The binder covers a patch of β-strands and adjoining loops on its target, a Thoeris anti-defense 2-like domain-containing protein from Xenorhabdus. The strands present aromatic rings among acidic side chains, and one loop is rich in serine and asparagine.

Target sequence: MSEISKPENMNASLKCPFNPDQYRDYGADIIVPAGSFAWALSKVYLGKQLYRNGWNAPKEHMRLAYESVANNSEGNGDGPAYIEKSDQDGYWFPWKPTQEDLMACDWKLL

Starting design, a helical minibinder of 76 residues: SKEEIKKEVRELIYMFLNNGIPASEARIRISKLSPEAREIMKEALKKILSRIEPSFFRAEERKKAIKEYLEVLENQ

All structures and binding outcomes here come from a predictive model rather than from measurement. Each mutant is compared with its parent, the best design so far, and mutations are always in the binder.

Problem 1. How does Arg10→Phe/Ile13→Phe/Ile48→Leu affect the starting design?

Solution. Predicted affinity falls sharply. In the parent, Arg10 on helix 1 rests against target Gly90 and Tyr91, Ile13 grazes Tyr91, and Ile48 on helix 3 meets target Tyr91 and Phe93. Two new rings may crowd this area, but the model cannot place the mutant reliably, so the cause is uncertain.

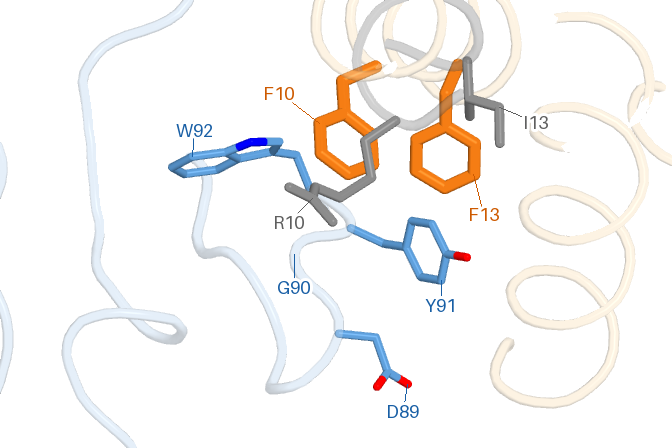
Arg10→Phe/Ile13→Phe near target Gly90 and Tyr91, with old side chains in gray, new ones in orange and target residues in blue. In every panel, a dashed line is a polar contact in that particular model; the text counts only contacts that most of the models share.

Problem 2. What follows from Asn18→Ser/Asn19→Lys/Arg58→Glu?

Solution. This mutant is predicted to bind worse. Asn18 on helix 1 hydrogen-bonds to target Tyr66, Ser68 and Tyr82, whereas the shorter serine hardly reaches the surface. Position 19 trades a hydrogen bond to target Asn72 for one to Ser68. In the binder loop, Glu58 replaces a salt bridge to target Glu67 with a like charge, probably adding repulsion.

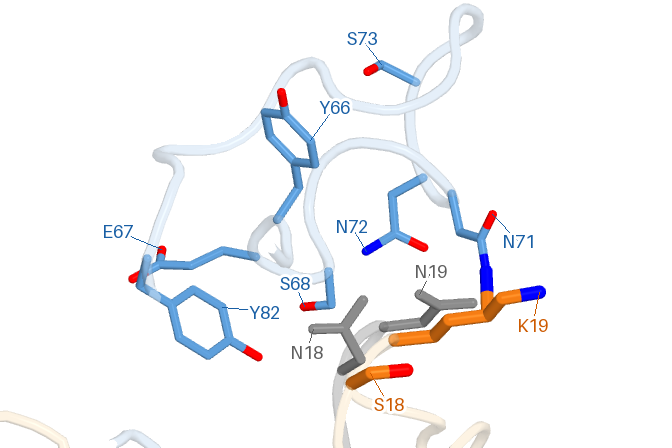
Asn18→Ser/Asn19→Lys beside target Tyr66, Ser68, Asn72 and Tyr82.

Problem 3. How does Glu25→Ser/Ile48→Gln/Arg51→Thr fare?

Solution. It is less likely to bind, by the model, and has no dependable pose. The parent's Glu25, on helix 2, hydrogen-bonds to target Ser73. On helix 3, Ile48 covers aromatic rings and Arg51 pairs with target Asp87 and Asp89. Neutral polar replacements plausibly give up both hydrophobic packing and charge pairing.

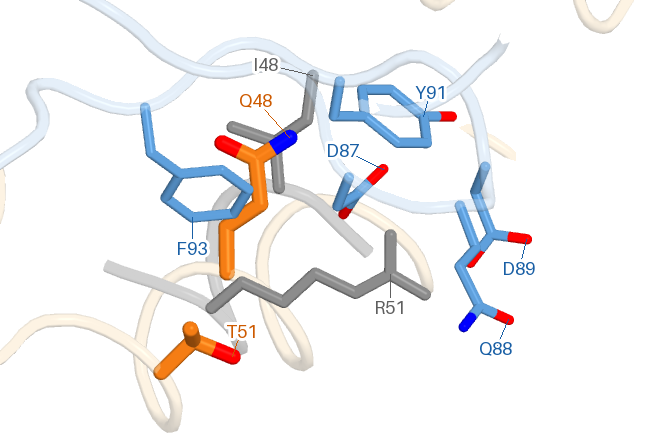
Ile48→Gln/Arg51→Thr with target Asp87, Asp89, Tyr91 and Phe93.

Problem 4. What is the effect of Tyr14→Glu/Phe56→Leu?

Solution. Predicted affinity drops steeply. Tyr14 on helix 1 hydrogen-bonds to target Glu84 and lies against Trp92, while the binder's loop residue Phe56 contacts target Phe93. Glutamate would remove a ring and bring negative charge toward Glu84, though no trustworthy complex emerges to confirm this.

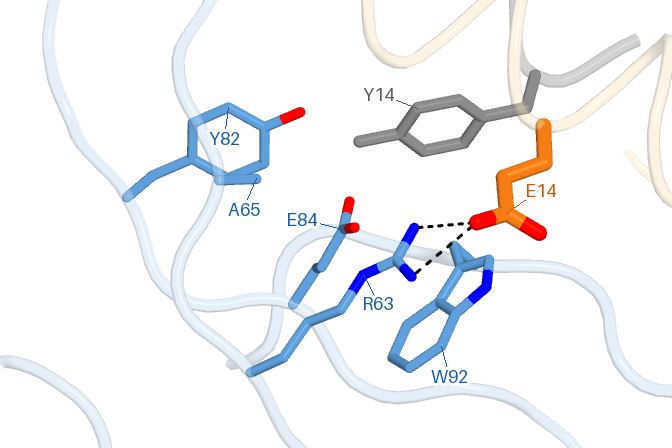
Tyr14→Glu near target Arg63, Glu84 and Trp92.

Problem 5. What happens with Tyr14→Gln/Arg51→Gln?

Solution. The mutant is predicted to bind far worse, and its placement is unresolved. Glutamine is neutral, so repulsion alone cannot explain both results at position 14. The missing aromatic ring is a possible shared cause, compounded here by removal of the Arg51 salt bridges.

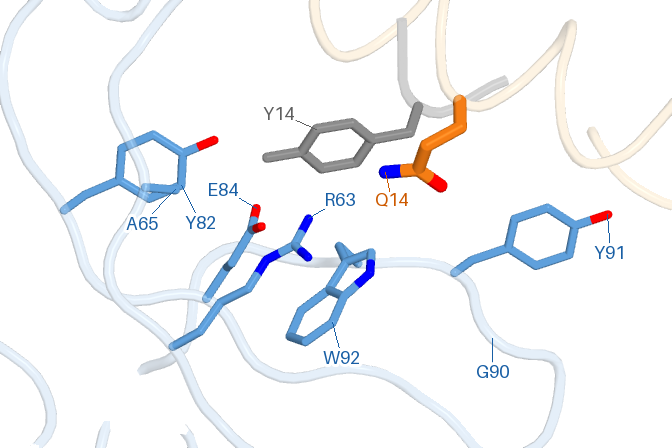
Tyr14→Gln among target Tyr82, Glu84 and Trp92.

Problem 6. How does Ile13→Leu/Asn18→Lys compare with the parent?

Solution. Predicted affinity rises, and this mutant becomes the parent. The mutated sites do not explain why: Leu13 makes no lasting contact, and Lys18 only brushes the former partners of Asn18. The benefit may be indirect, since Tyr14 gains a hydrogen bond to target Arg63, Glu25 settles against target Ser73, and Arg10 no longer sits near the like charge of target Lys59.

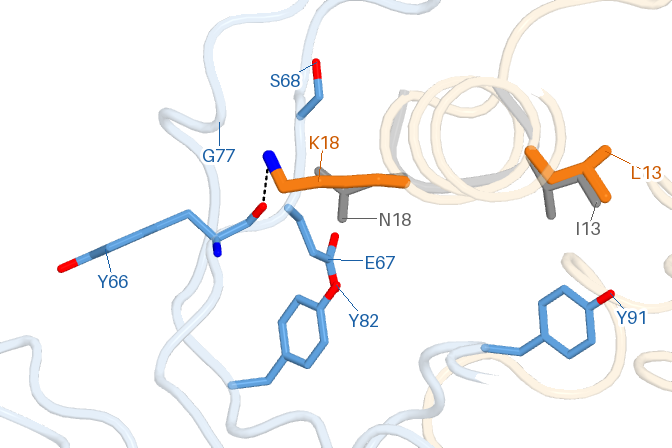
Ile13→Leu/Asn18→Lys with target Tyr66, Ser68, Tyr82 and Tyr91.

Problem 7. What does Asn19→Met/Lys47→Arg/Phe56→Ile do?

Solution. Binding becomes much less likely, by the model, which finds no convincing arrangement. Methionine's side chain cannot reproduce the hydrogen bond from Asn19 to the backbone of target Asn72, and isoleucine offers target Phe93 no ring. Arginine keeps the charge that pairs Lys47 with target Asp89, so it seems the mildest change, although the effects cannot be separated.

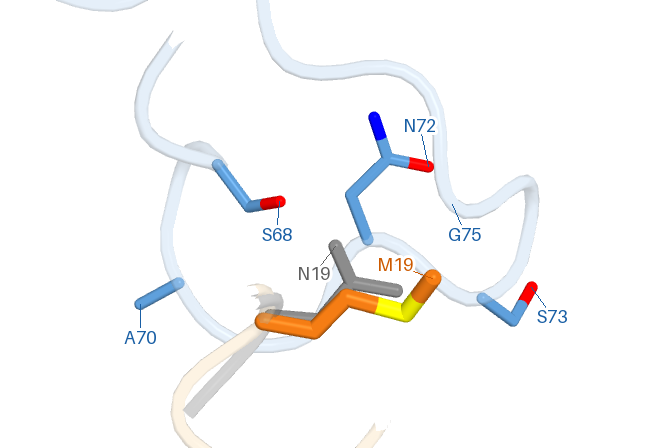
Asn19→Met beside target Ser68, Asn72 and Ser73.

Problem 8. What comes of Arg10→Trp/Ile21→Thr/Glu25→Pro?

Solution. There is a large fall in predicted affinity, and the bound geometry is uncertain. In the parent, loop residue Ile21 and helical Glu25 both lie against target Asn72 and Ser73. Proline cannot make glutamate's hydrogen bonds and may distort helix 2, while tryptophan may be too bulky beside target Gly90 and Tyr91.

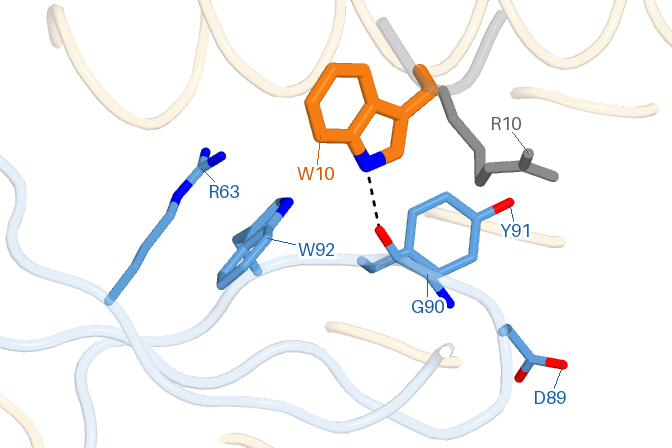
Arg10→Trp near target Asp89, Gly90 and Tyr91.

Problem 9. How does the design respond to Asn19→His/Arg51→Ala/Arg58→Asn?

Solution. It is predicted to bind much worse, and it shifts on the target. His19 loses the hydrogen bond to target Asn72. Ala51 still touches target Phe93 and Asn58 hydrogen-bonds to target Glu67, but both positions lose their salt bridges. New contacts, including one between Lys47 and target Asp87, apparently do not compensate.

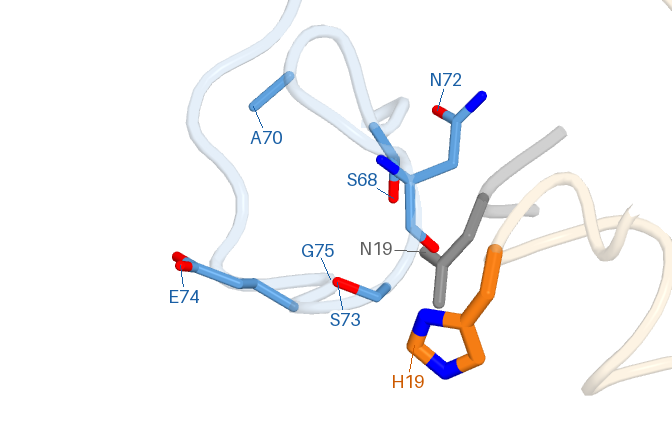
Asn19→His with target Ser68, Asn72 and Gly75.

Problem 10. What results from Ile21→Tyr/Phe57→Arg?

Solution. Predicted affinity is essentially unchanged, so the parent stays. Tyr21 gives up the packing against target Asn72 and Ser73. In the binder loop, Arg57 keeps phenylalanine's contacts with target Tyr82 and Pro94 and forms a salt bridge to Glu67. A gain and a loss may cancel, or neither may matter much.

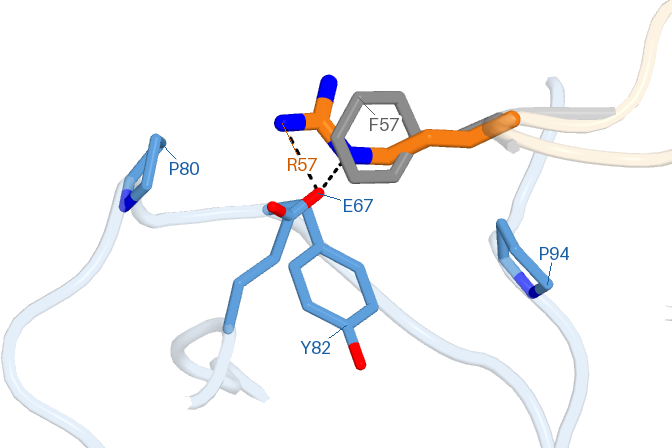
Phe57→Arg among target Glu67, Tyr82 and Pro94.

Problem 11. How does Lys47→His/Arg58→Thr turn out?

Solution. By the model, it is less likely to bind. His47 on helix 3 exchanges a salt bridge with target Asp89 for a hydrogen bond to Asp87, and Thr58 likewise hydrogen-bonds to target Glu67 without pairing charges. Although binder Glu53 gains a salt bridge to target Lys96, the result suggests that these target acids prefer positive partners.

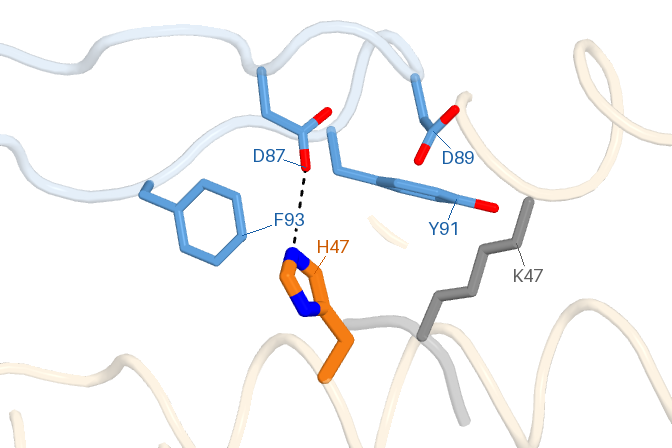
Lys47→His beside target Asp87 and Asp89.

Problem 12. What is the outcome of Phe57→His/Glu60→Lys/Arg62→Lys?

Solution. The mutant is predicted to bind better and is carried forward as the parent. The contacts offer little explanation. His57 retains only target Glu67, and neither lysine on helix 4 holds a steady contact, though Lys47 now leans on target Tyr91. The added positive charge at position 60 might suit this acidic surface from a distance.

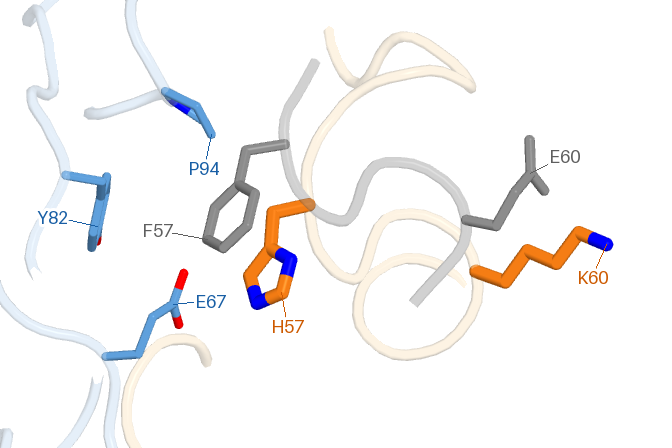
Phe57→His/Glu60→Lys with target Glu67, Tyr82 and Pro94.

Problem 13. Where does Tyr14→Phe/Asn19→Asp/Glu25→Gln lead?

Solution. Predicted affinity falls a long way, leaving no reliable complex to inspect. Phenylalanine lacks the hydroxyl that Tyr14 offers target Glu84. Aspartate introduces charge where Asn19 now hydrogen-bonds to target Ser68, and Gln25 may alter the bond to target Ser73. Preserving shape seems insufficient when polar chemistry changes.

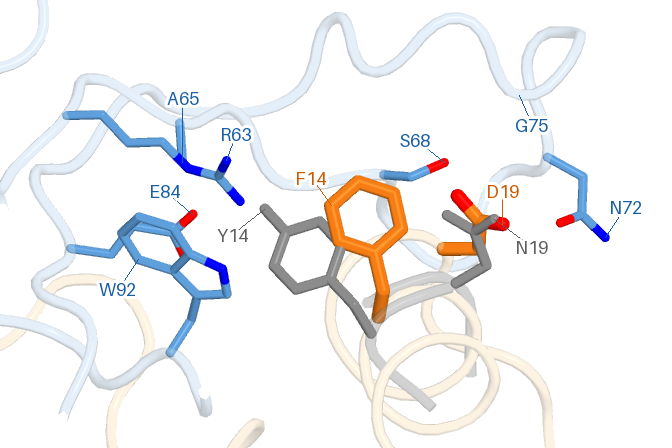
Tyr14→Phe/Asn19→Asp near target Ser68, Gly75, Glu84 and Trp92.

Problem 14. How does Gly20→Gln/Ile48→Phe/Glu53→Asp perform?

Solution. It is more likely to bind, by the model, and becomes the parent. Phe48 reaches target Trp92 as well as Tyr91 and Phe93. Loop residue Asp53 forms a salt bridge with target Lys96, which Glu53 only skims in the parent, while position 20 stays marginal beside target Asn71. Broader aromatic packing and the new charge pair are both plausible contributors.

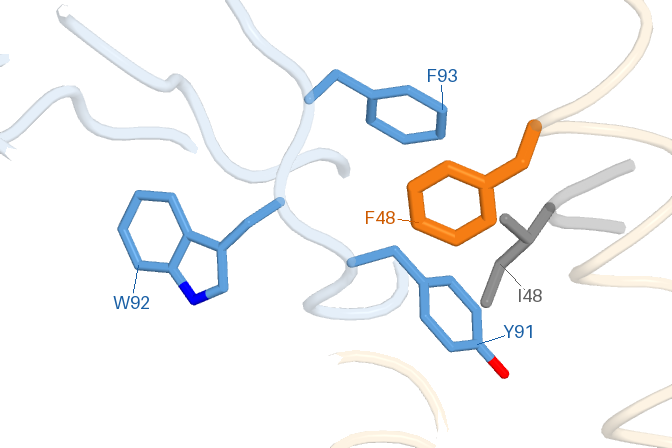
Ile48→Phe against target Tyr91, Trp92 and Phe93.

Problem 15. What does the model make of Gln20→Lys/Ala44→Pro?

Solution. This mutant is predicted to bind far worse. Lys20 remains peripheral and Pro44 keeps alanine's contact with target Tyr91, so local contacts explain little. Proline may disturb helix 3, since it cannot donate a backbone hydrogen bond. Elsewhere, Lys18 changes partners and Tyr14 loses its packing against target Glu84.

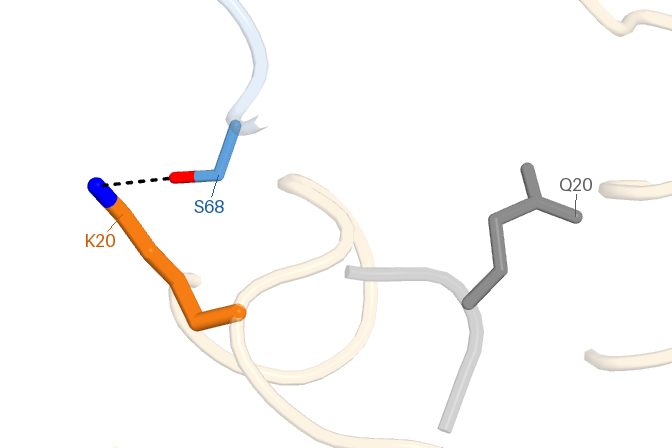
Gln20→Lys near target Ser68, with the parent laid onto the mutant's pose.

Problem 16. What effect does Arg10→Lys/Tyr14→Arg/Lys18→Arg have?

Solution. Predicted affinity falls. Lys10 preserves the packing on target Gly90 and Tyr91, but Arg14 loses tyrosine's contacts with target Glu84 and Trp92. Arg18 does form a salt bridge to Glu84, yet both new arginines sit near target Arg63, where repulsion probably offsets that gain.

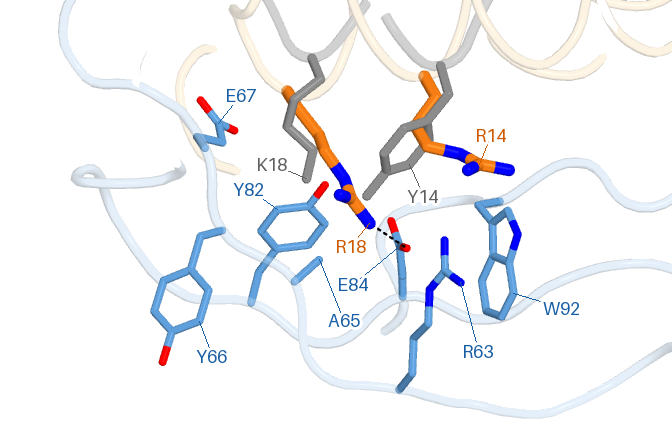
Tyr14→Arg/Lys18→Arg with target Arg63, Glu84 and Trp92.

The best design overall is the mutant from Problem 14, which is predicted to bind far better than the start and has a confidently modelled interface. It carries Ile13→Leu/Asn18→Lys/Gly20→Gln/Ile48→Phe/Glu53→Asp/Phe57→His/Glu60→Lys/Arg62→Lys.

Final sequence: SKEEIKKEVRELLYMFLKNQIPASEARIRISKLSPEAREIMKEALKKFLSRIDPSFHRAKEKKKAIKEYLEVLENQ

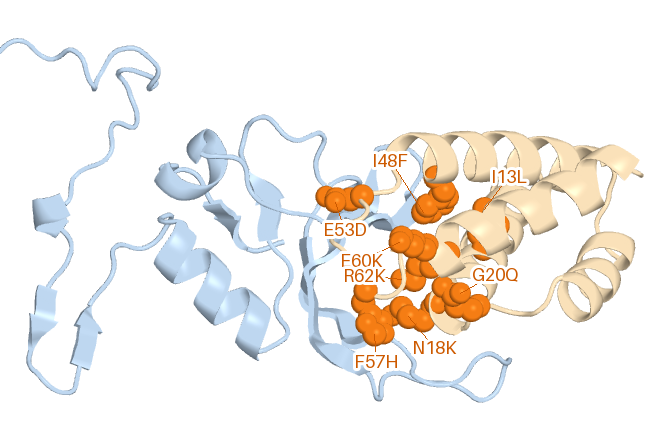
The final complex, with the target in pale blue, the binder in pale orange and side chains that differ from the start as orange spheres.

Because every mutant combines mutations, preferences at single positions remain inferences. On binder helix 1, the predictions favor Tyr14, with a ring for target Trp92 and a hydroxyl for Glu84, and Asn19, a small neutral hydrogen-bonding partner for the loop around target Ser68. Every mutant replacing either is predicted to bind worse. The target's aromatic stretch from Tyr91 to Phe93 appears to suit Phe48, supported by binder Arg10, Leu13 and Ala44, with Phe56 covering target Pro94 to Lys96.

The predictions also favor complementary charges: binder Lys47 and Arg51 near target Asp87 and Asp89, Asp53 opposite target Lys96, and a positive partner for target Glu67, supplied by Arg58 at the start and Lys62 in the final design. Binder positions 18 and 57 tolerate some variety. They argue against prolines within helices, large rings at position 10, neutral replacements for salt-bridging residues, and like charges beside target Glu67 or Arg63.